How does an antibody grip a surface crowded with positive charge? This site, on a leucine-rich repeat domain-containing protein from Blautia obeum, mixes lysines and arginines with leucines, a tyrosine and small polar groups, spread over loops and helices. Burying a charge is costly without a partner, while nonpolar groups favor being covered. All structures and binding changes here are computational predictions, not observations.

Target: MSSVKVGRSVRLIGKQCFYGCKKLRTLNIQSPGLSQKYTGSNAFKGTPAKMKVYVPRKQAKNYKKLFLKRGMRKTVTFKGIR

Starting antibody Fv: VH: QVQLQQSGAELARPGASVKLSCKASGYTDTFLSISWVKQRTGQGLEWIGENFIFIGVTYHNEKFRGKATLTADKSSSTAYVQLSSLTSEDSAVYFCARLPYGGGEAYWGQGTLVTVSA VL: DVLMTQTPLSLPVSLGDQASISCRSSQSLLDTQGTNYLEWYLQKPGQSPKLLIYKGSNRASGVPDRFSGSGSGTDFTLKISRVEAEDLGVYYCFQDLEPPSTFGGGTKLEIK

A model of the two together, with the target as the first chain:
């Protein structure tokens, strides 16, 4: 799974949802509604150090902190999109 | 207004199972999580877990894994908790609740008394 | 798991006194947007809990202004400026930020 889209209406990402997805290169987060409680533990643990993560511009700072808290590598590229 | 109506009191023997229900009405958002909370007589509140009625996702307190199983029926907007292998430790009032998660509104059912006795 | 420690366990007061209840969490309750996910509930005998305070300091609808919540991160306080008989019962703090959600052990507000 090299590219994943999280749709606009998604408000929940499960525990370990992308755990160990070493082939994941692009993560396109369209949803503005993600929250800390409903973004599960280790959801992004074991994902690659070199990924491109696209998020809604208004959420970029929040989602960067959130995804790092859920195991994403700090080396990934975060890009806010409209 | 969200309203939560719980099923009636249960009297059960050790080793049995009971299934408690919590019917939700008056909601406008189907992102609807129902929490279950245990309270033994004279004791504090314990969060058992929560279940999204329409999404089918469950969050469990590991203390209750194997004891409490959370399910739901979308068509009746009803959440359930099944308590298995009952002991006297399971005698308690069980509340269902729509907790606010950062909002200003909380809705609680009236509670269901479960009594486990020989 | 986030531990929620309430003090005191029992708080005897006279009507009209100010009351203060402390809640300390083992982890910060600030989410990544800087919002505290700490609630205060009052449970009167034989009743379901009722929400008093959410986000650490916001009063729920219908809650008298003699109730106030303060604090952030790991240390939170509920104050009642002038205790009335209807305020007696058990107070719980609650975090709903990191599963499993956890309650404090409770503080019983009672007449001396």
């Amino acid at each position: 799974m090299s590219s994943v889209k999280v749709g606009r209406s998604v408000r929940l990402i499960g525990k370990q949802c992308f755990y160990g997805c070493k082939k994941l290169r692009t993560l396109n987060i369209q949803s503005p509604g993600l929250s800390q409680k409903y973004t599960g533990s280790n959801a992004f643990k074991g994902t690659p150090a070199k990924m491109k993560v696209y998020v809604p511009r208004k959420q970029a700072k929040n989602y960067k902190k959130l995804f790092l808290k859920r195991g994403m590598r700090k080396t990934v590229t975060f890009k806010g999109i409209r | 207004q969200v309203q939560l109506q719980q099923s009636g009191a249960e009297l059960a023997r050790p080793g049995a199972s009971v299934k408690l229900s919590c019917k939700a009405s008056g909601y406008t958002d189907t992102f609807l999580s129902i929490s279950w909370v245990k309270q033994r007589t004279g004791q504090g509140l314990e969060w058992i877990g929560e279940n999204f009625i329409f999404i089918g996702v469950t969050y469990h307190n590991e203390k209750f894994r194997g004891k409490a199983t959370l399910t739901a029926d979308k068509s009746s907007s009803t959440a359930y908790v099944q308590l298995s292998s009952l002991t006297s430790e399971d005698s308690a009032v069980y509340f269902c609740a729509r907790l606010p998660y950062g909002g200003g509104e909380a809705y609680w059912g009236q509670g269901t008394l479960v009594t486990v006795s020989a | 798991d986030v531990l929620m420690t309430q003090t005191p366990l029992s708080l005897p007061v006279s009507l009209g006194d100010q009351a203060s209840i402390s809640c300390r969490s083992s982890q910060s309750l600030l989410d990544t947007q800087g919002t505290n996910y700490l609630e205060w509930y009052l449970q009167k005998p034989g009743q379901s809990p009722k929400l008093l305070i959410y986000k650490g300091s916001n009063r729920a609808s219908g809650v008298p202004d003699r109730f106030s919540g303060s604090g952030s991160g790991t240390d939170f306080t509920l104050k009642i400026s002038r205790v009335e008989a209807e305020d007696l019962g058990v107070y719980y703090c609650f975090q709903d930020l990191e599963p499993p959600s956890t309650f404090g052990g409770g503080t019983k507000l009672e007449i001396k």

Residues are numbered sequentially along each chain, not by an antibody convention. Each mutant is built on the baseline, the best design so far, and compared with it.

Does predicted binding rise after light-chain P99E?

Result: No, it stays about flat. In CDR-L3, proline rests against target K37, whereas glutamate forms a salt bridge with target K15. The new contact may simply offset the lost one. The baseline is unchanged.

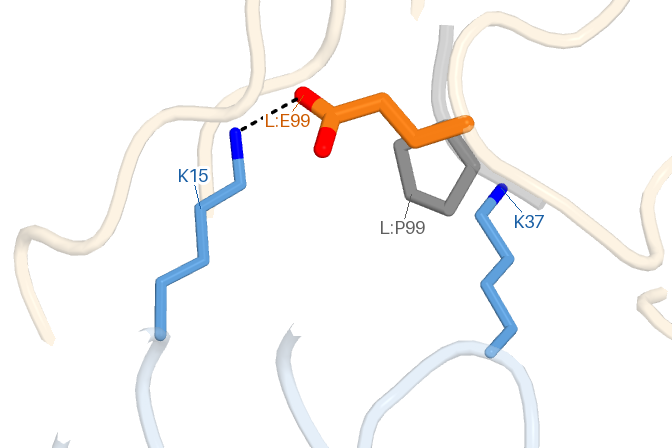
Light-chain P99E near target K15 and K37, with the old side chain gray, the new one orange and target residues blue. Dashes in these pictures mark polar contacts in a single prediction; the discussion ignores those that don't recur across predictions.

Gain, loss or no change from light-chain D96Q?

Result: A large predicted loss. This CDR-L3 aspartate lies against target K37 and pairs with its charge, which neutral glutamine cannot do. The mutant has no reliable pose, so its contacts are unknown.

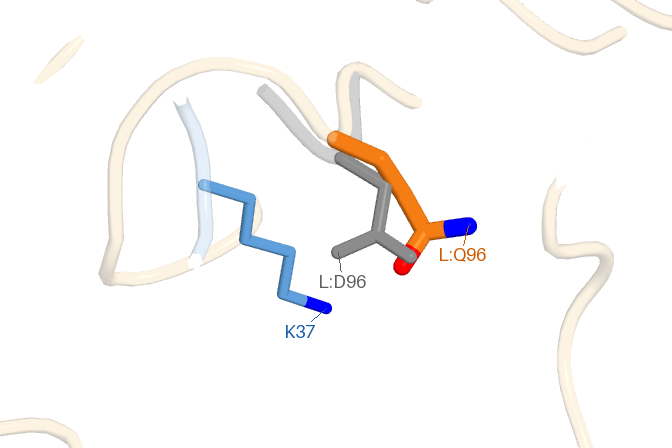
Light-chain D96Q and target K37, overlaid on the baseline pose.

Do light-chain D96Q, P99E and P100K together leave affinity intact?

Result: Predicted affinity actually increases. Q96 hydrogen-bonds to target K37, as does light-chain S101, and light-chain E98 gains packing on target Q36. E99 only grazes the target, and position 100 makes no lasting contact before or after. Since D96Q alone is damaging and P99E neutral, context evidently matters; replacing both prolines may let CDR-L3 settle differently. This mutant becomes the baseline.

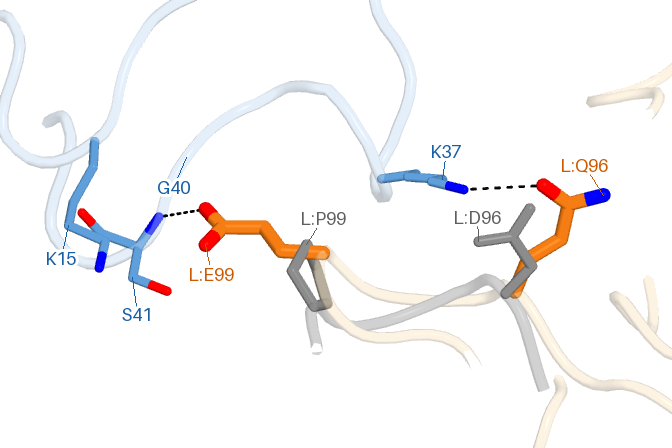
Light-chain P99E and D96Q with target K15, K37, G40 and S41.

Do heavy-chain D29Y, V57D and Y59S improve complementarity with the target?

Result: No, predicted binding worsens sharply. In the baseline, D29 of CDR-H1 pairs with target R11, while V57 and Y59 of CDR-H2 cover target L12 and Y38. No dependable pose emerges, but losing a charge pair and making a nonpolar patch polar could both hurt.

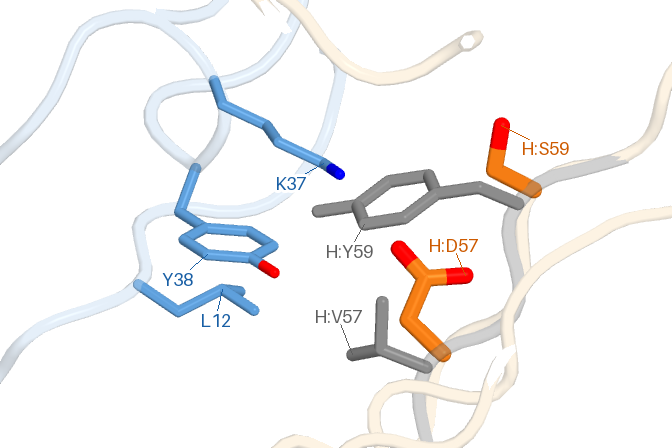
Heavy-chain Y59S and V57D with target L12, K37 and Y38, overlaid on the baseline pose.

How do heavy-chain D29G, S33F and F52N alter the interaction?

Result: The modelled interaction is greatly diminished. G29 gives up the salt bridge to target R11, and N52 loses phenylalanine's contact with target L12 and Y38. F33 packs on Y38, which serine scarcely reaches, but apparently cannot compensate. Light-chain contacts with target Q36 and K37 also disappear.

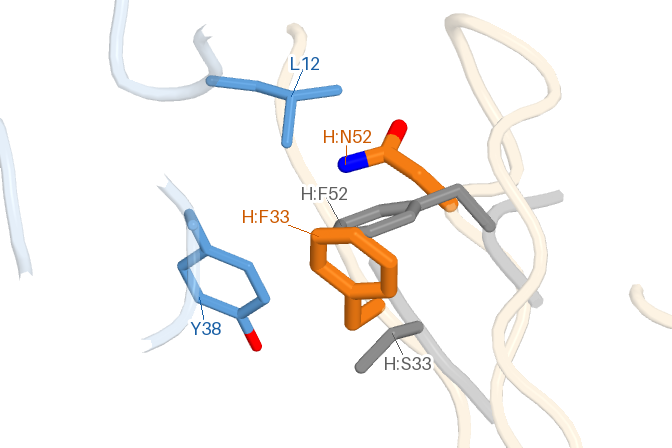
Heavy-chain F52N and S33F with target L12 and Y38.

Does predicted binding rise after light-chain L97N?

Result: No, it falls steeply. This CDR-L3 leucine sits against target Q36 and makes a backbone-to-backbone hydrogen bond with target K37. With asparagine the pose shifts, and the residue instead forms a backbone hydrogen bond with target R82. Leucine may help hold the loop in register.

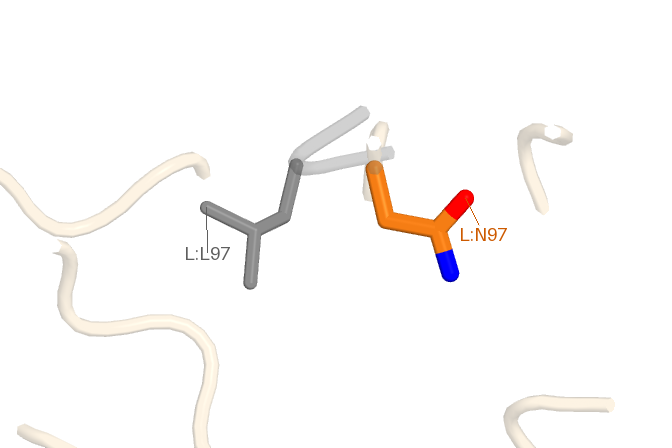
Light-chain L97N, with the old binder overlaid on the new pose and no target residue close enough to draw.

Gain, loss or no change from heavy-chain F31Y with light-chain D31H and T32M?

Result: A large predicted loss. Heavy-chain F31 normally nestles among target R11, L12 and Y38. In CDR-L1, D31 touches target Q36, while T32 hydrogen-bonds to target Q36 and N62 and leans on target K65 and L66. All three replacements are bulkier, so crowding is plausible, but no trustworthy pose is available to show it.

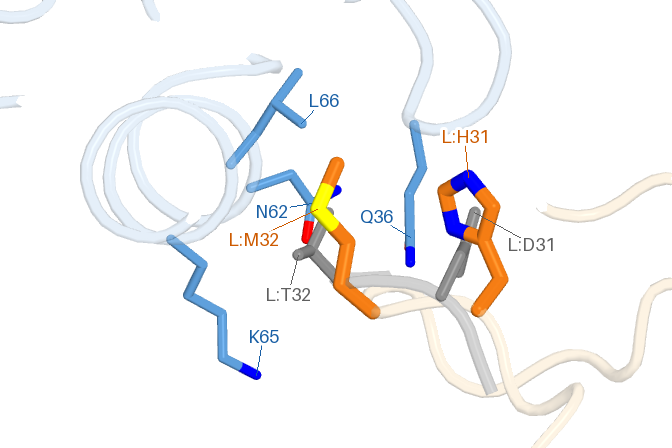
Light-chain T32M and D31H with target Q36, N62, K65 and L66.

Do heavy-chain D29E and Y101N with light-chain Q96Y leave affinity intact?

Result: No, predicted affinity drops sharply. Heavy-chain Y101, in CDR-H3, spans target S35, K37 and Y38 and hydrogen-bonds to the K37 backbone; asparagine retains only Y38. E29 keeps its charge yet loses target R11, and Y96 loses the hydrogen bond to K37. New backbone bonds from light-chain E98 and E99 to K37 seem insufficient.

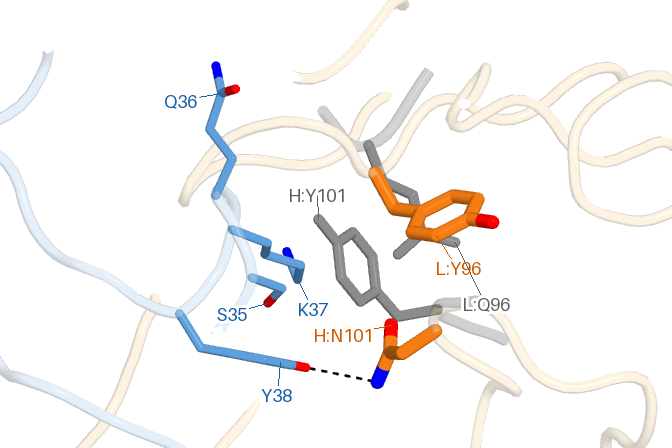
Heavy-chain Y101N and light-chain Q96Y with target S35, Q36, K37 and Y38.

Do heavy-chain F52W and V57D with light-chain E98M improve complementarity?

Result: No, predicted binding is much worse, with no credible pose. F52 and V57 both cover target L12, where a larger ring or a charge may fit poorly. Methionine also cannot reproduce E98's hydrogen bond to target Q36 or its salt bridge to target R70. These effects cannot be separated.

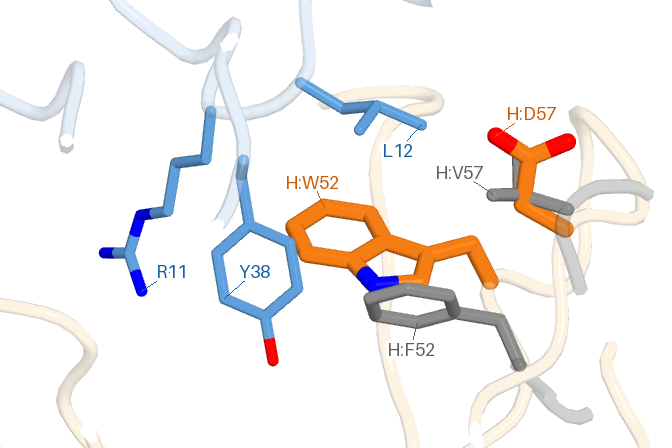
Heavy-chain F52W and V57D with target R11, L12 and Y38.

How does light-chain T32V alter the interaction?

Result: The modelled interaction is enhanced. Valine keeps threonine's branched shape, the backbone hydrogen bond to target Q36 and the packing on helical target residues K65 and L66. The hydrogen bond to target N62 goes, as does packing of light-chain L97 and E98 on Q36. A methyl group probably suits the leucine and the lysine's hydrocarbon stem better than a hydroxyl does. This mutant becomes the baseline.

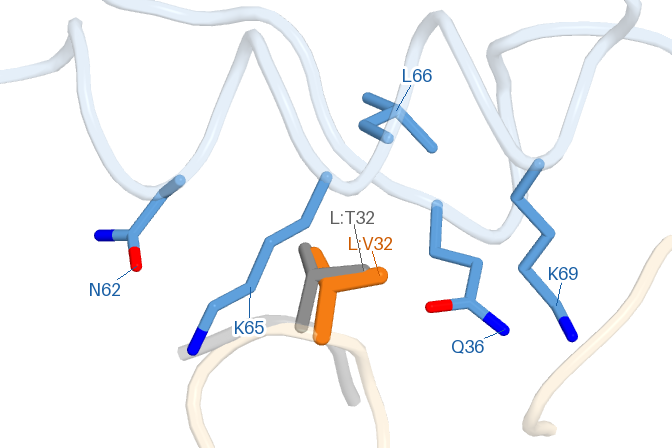
Light-chain T32V with target Q36, N62, K65, L66 and K69.

Does predicted binding rise after heavy-chain S33H with light-chain Q33D and E99D?

Result: No, it falls steeply, and the pose is uncertain. Light-chain Q33 rests on target N62, but heavy-chain S33 only brushes target Y38, and E99 is similarly peripheral. These modest contacts do not explain so large a loss.

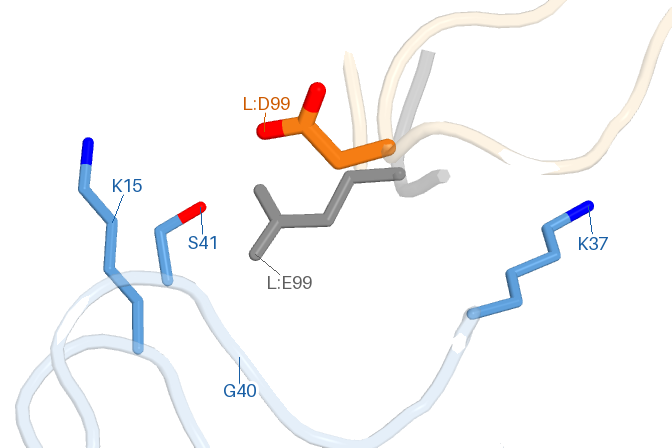
Light-chain E99D with target K15, K37, G40 and S41, overlaid on the baseline pose.

Gain, loss or no change from heavy-chain Y101D with light-chain V32T and T35N?

Result: A large predicted loss, without a reliable pose. Aspartate removes the ring lying across target S35, K37 and Y38, while V32T undoes the earlier gain beside target K65 and L66. Both probably contribute. Light-chain T35 has no persistent target contact to lose.

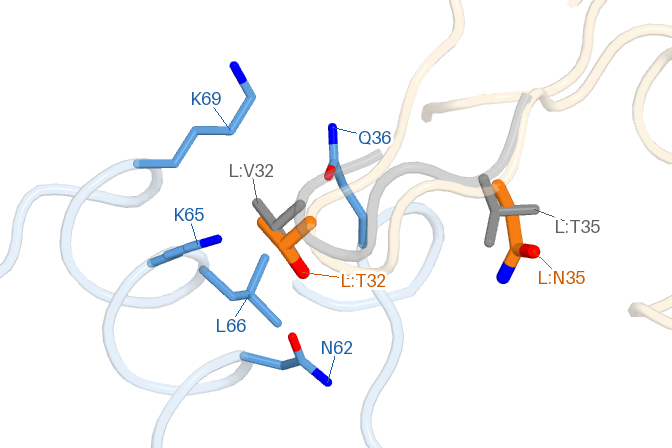
Light-chain V32T and T35N with target Q36, N62, K65 and L66, overlaid on the baseline pose.

Does heavy-chain Y101E leave affinity intact?

Result: No, predicted affinity drops. An acid near target K37 might seem attractive, but glutamate forms no salt bridge. It touches only target Y38, losing target S35 and K37, including the backbone hydrogen bond. Tyrosine's breadth and reach appear more useful here than charge.

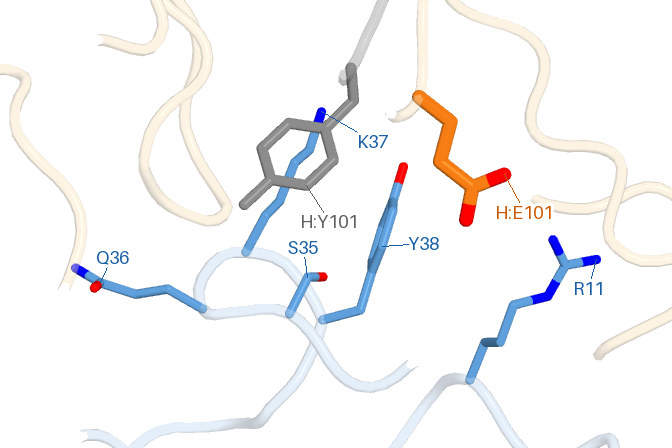
Heavy-chain Y101E with target S35, Q36, K37 and Y38.

Does heavy-chain D29T improve complementarity?

Result: No, predicted binding worsens. The salt bridge to target R11 dwindles to a glancing contact, although light-chain E98 regains packing on target Q36. Since glutamate also misses R11 in an earlier mutant, aspartate's length may matter along with its charge.

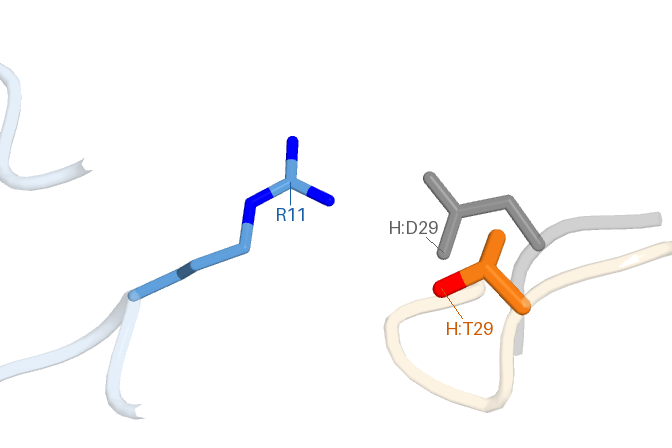
Heavy-chain D29T with target R11.

How do heavy-chain T58V and Y101T with light-chain S101Y alter the interaction?

Result: The modelled interaction is greatly diminished. Heavy-chain T101 retains only target Y38, position 58 stays out of contact, and light-chain Y101, like serine, just skims target K37. Heavy-chain E50 loses its salt bridge to K37 and hydrogen bond to Y38, and heavy-chain Y59 leaves Y38. New contacts elsewhere with target Q36 and K37 apparently cannot make up for this.

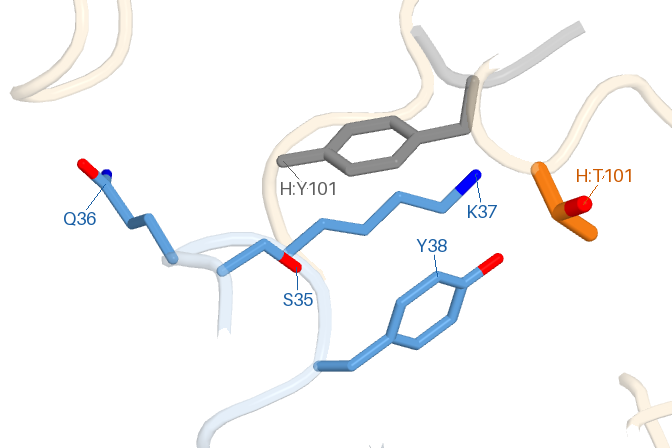
Heavy-chain Y101T with target S35, Q36, K37 and Y38.

Does predicted binding rise after heavy-chain Y59K?

Result: No, it falls steeply. Tyrosine lies against target Y38, whereas lysine finds no stable contact. Light-chain L97 gains contact with target Q36 as light-chain D31 loses it. A flexible cation is probably a poor replacement for a ring on this already positive surface.

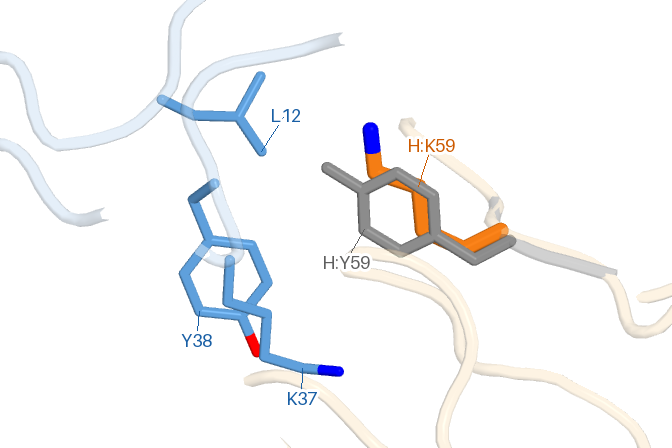
Heavy-chain Y59K with target L12, K37 and Y38.

Gain, loss or no change from light-chain S101Y?

Result: A large predicted loss. Tyrosine packs on target K37, which this CDR-L3 serine barely reaches, but heavy-chain E50 loses its salt bridge to that lysine. Heavy-chain Y59 moves from target Y38 to L12, and heavy-chain Y101 leaves target S35. The E50 bridge breaks in both mutants carrying S101Y, suggesting that the ring disturbs its neighbors.

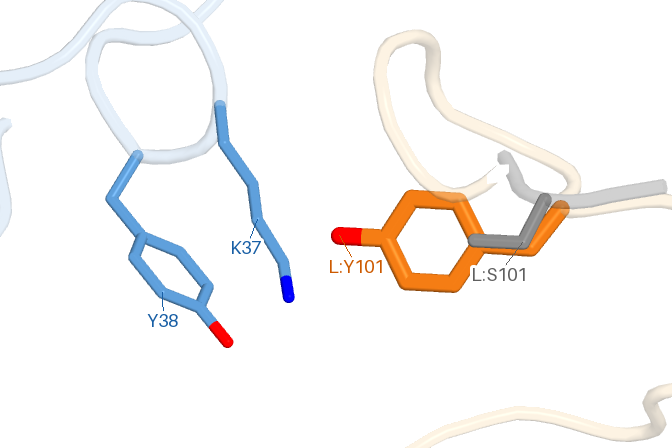
Light-chain S101Y with target K37 and Y38.

Do heavy-chain Y59V with light-chain V32W and Q33S leave affinity intact?

Result: No, predicted affinity drops sharply. W32 reaches more of the target helix, adding N62 and K69, but S33 recedes from N62 and V59 loses target Y38. Light-chain E99 gains a salt bridge to target K15, while light-chain E98 loses its bridge to target R70 and light-chain Q96 its bond to target K37. Broader contact at one position apparently cannot repay losses elsewhere.

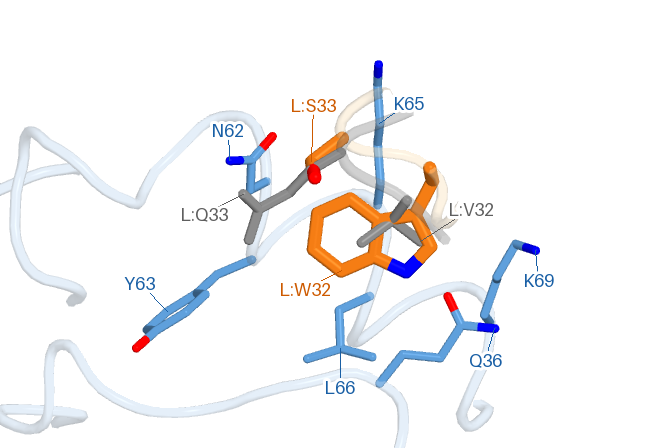
Light-chain V32W and Q33S with target Q36, N62, K65, L66 and K69.

The best design carries light-chain T32V, D96Q, P99E and P100K, with the heavy chain unchanged. It is predicted to bind far better than the start, with moderate confidence in the modelled interface.

Final design: VH: QVQLQQSGAELARPGASVKLSCKASGYTDTFLSISWVKQRTGQGLEWIGENFIFIGVTYHNEKFRGKATLTADKSSSTAYVQLSSLTSEDSAVYFCARLPYGGGEAYWGQGTLVTVSA VL: DVLMTQTPLSLPVSLGDQASISCRSSQSLLDVQGTNYLEWYLQKPGQSPKLLIYKGSNRASGVPDRFSGSGSGTDFTLKISRVEAEDLGVYYCFQQLEEKSTFGGGTKLEIK

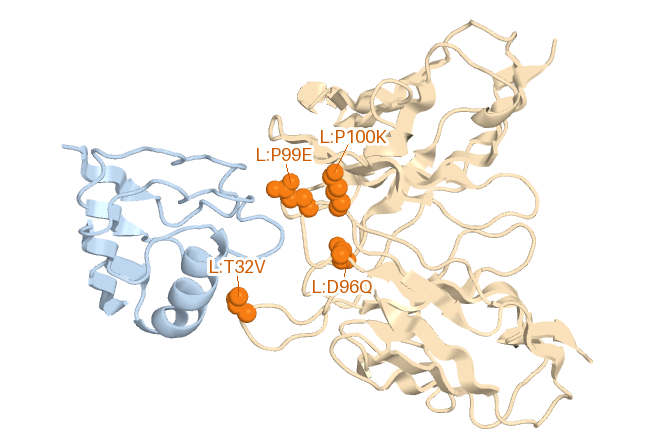
The final complex, with the target pale blue, the binder pale orange and side chains that differ from the start as orange spheres.

The predictions favor nonpolar cover for target L12 and Y38, supplied by heavy-chain F31, F52, V57 and Y59, and a tyrosine at heavy-chain 101 spanning target S35, K37 and Y38. Of these, only Y59 and Y101 are tested singly. Acids are favored where they meet a specific partner: heavy-chain D29 with target R11, heavy-chain E50 with target K37, and light-chain E98 with target R70.

On the light chain, the predictions favor compact, nonpolar valine at 32 against target K65 and L66, leucine over asparagine at 97, and small serine at 101. Glutamine at 96 is favored as a hydrogen-bond partner for target K37 only in the company of E99 and K100. They argue against trading the interface tyrosines for small or charged residues, adding acids merely because the target is positive, and adding bulk that disrupts the contacts around K37.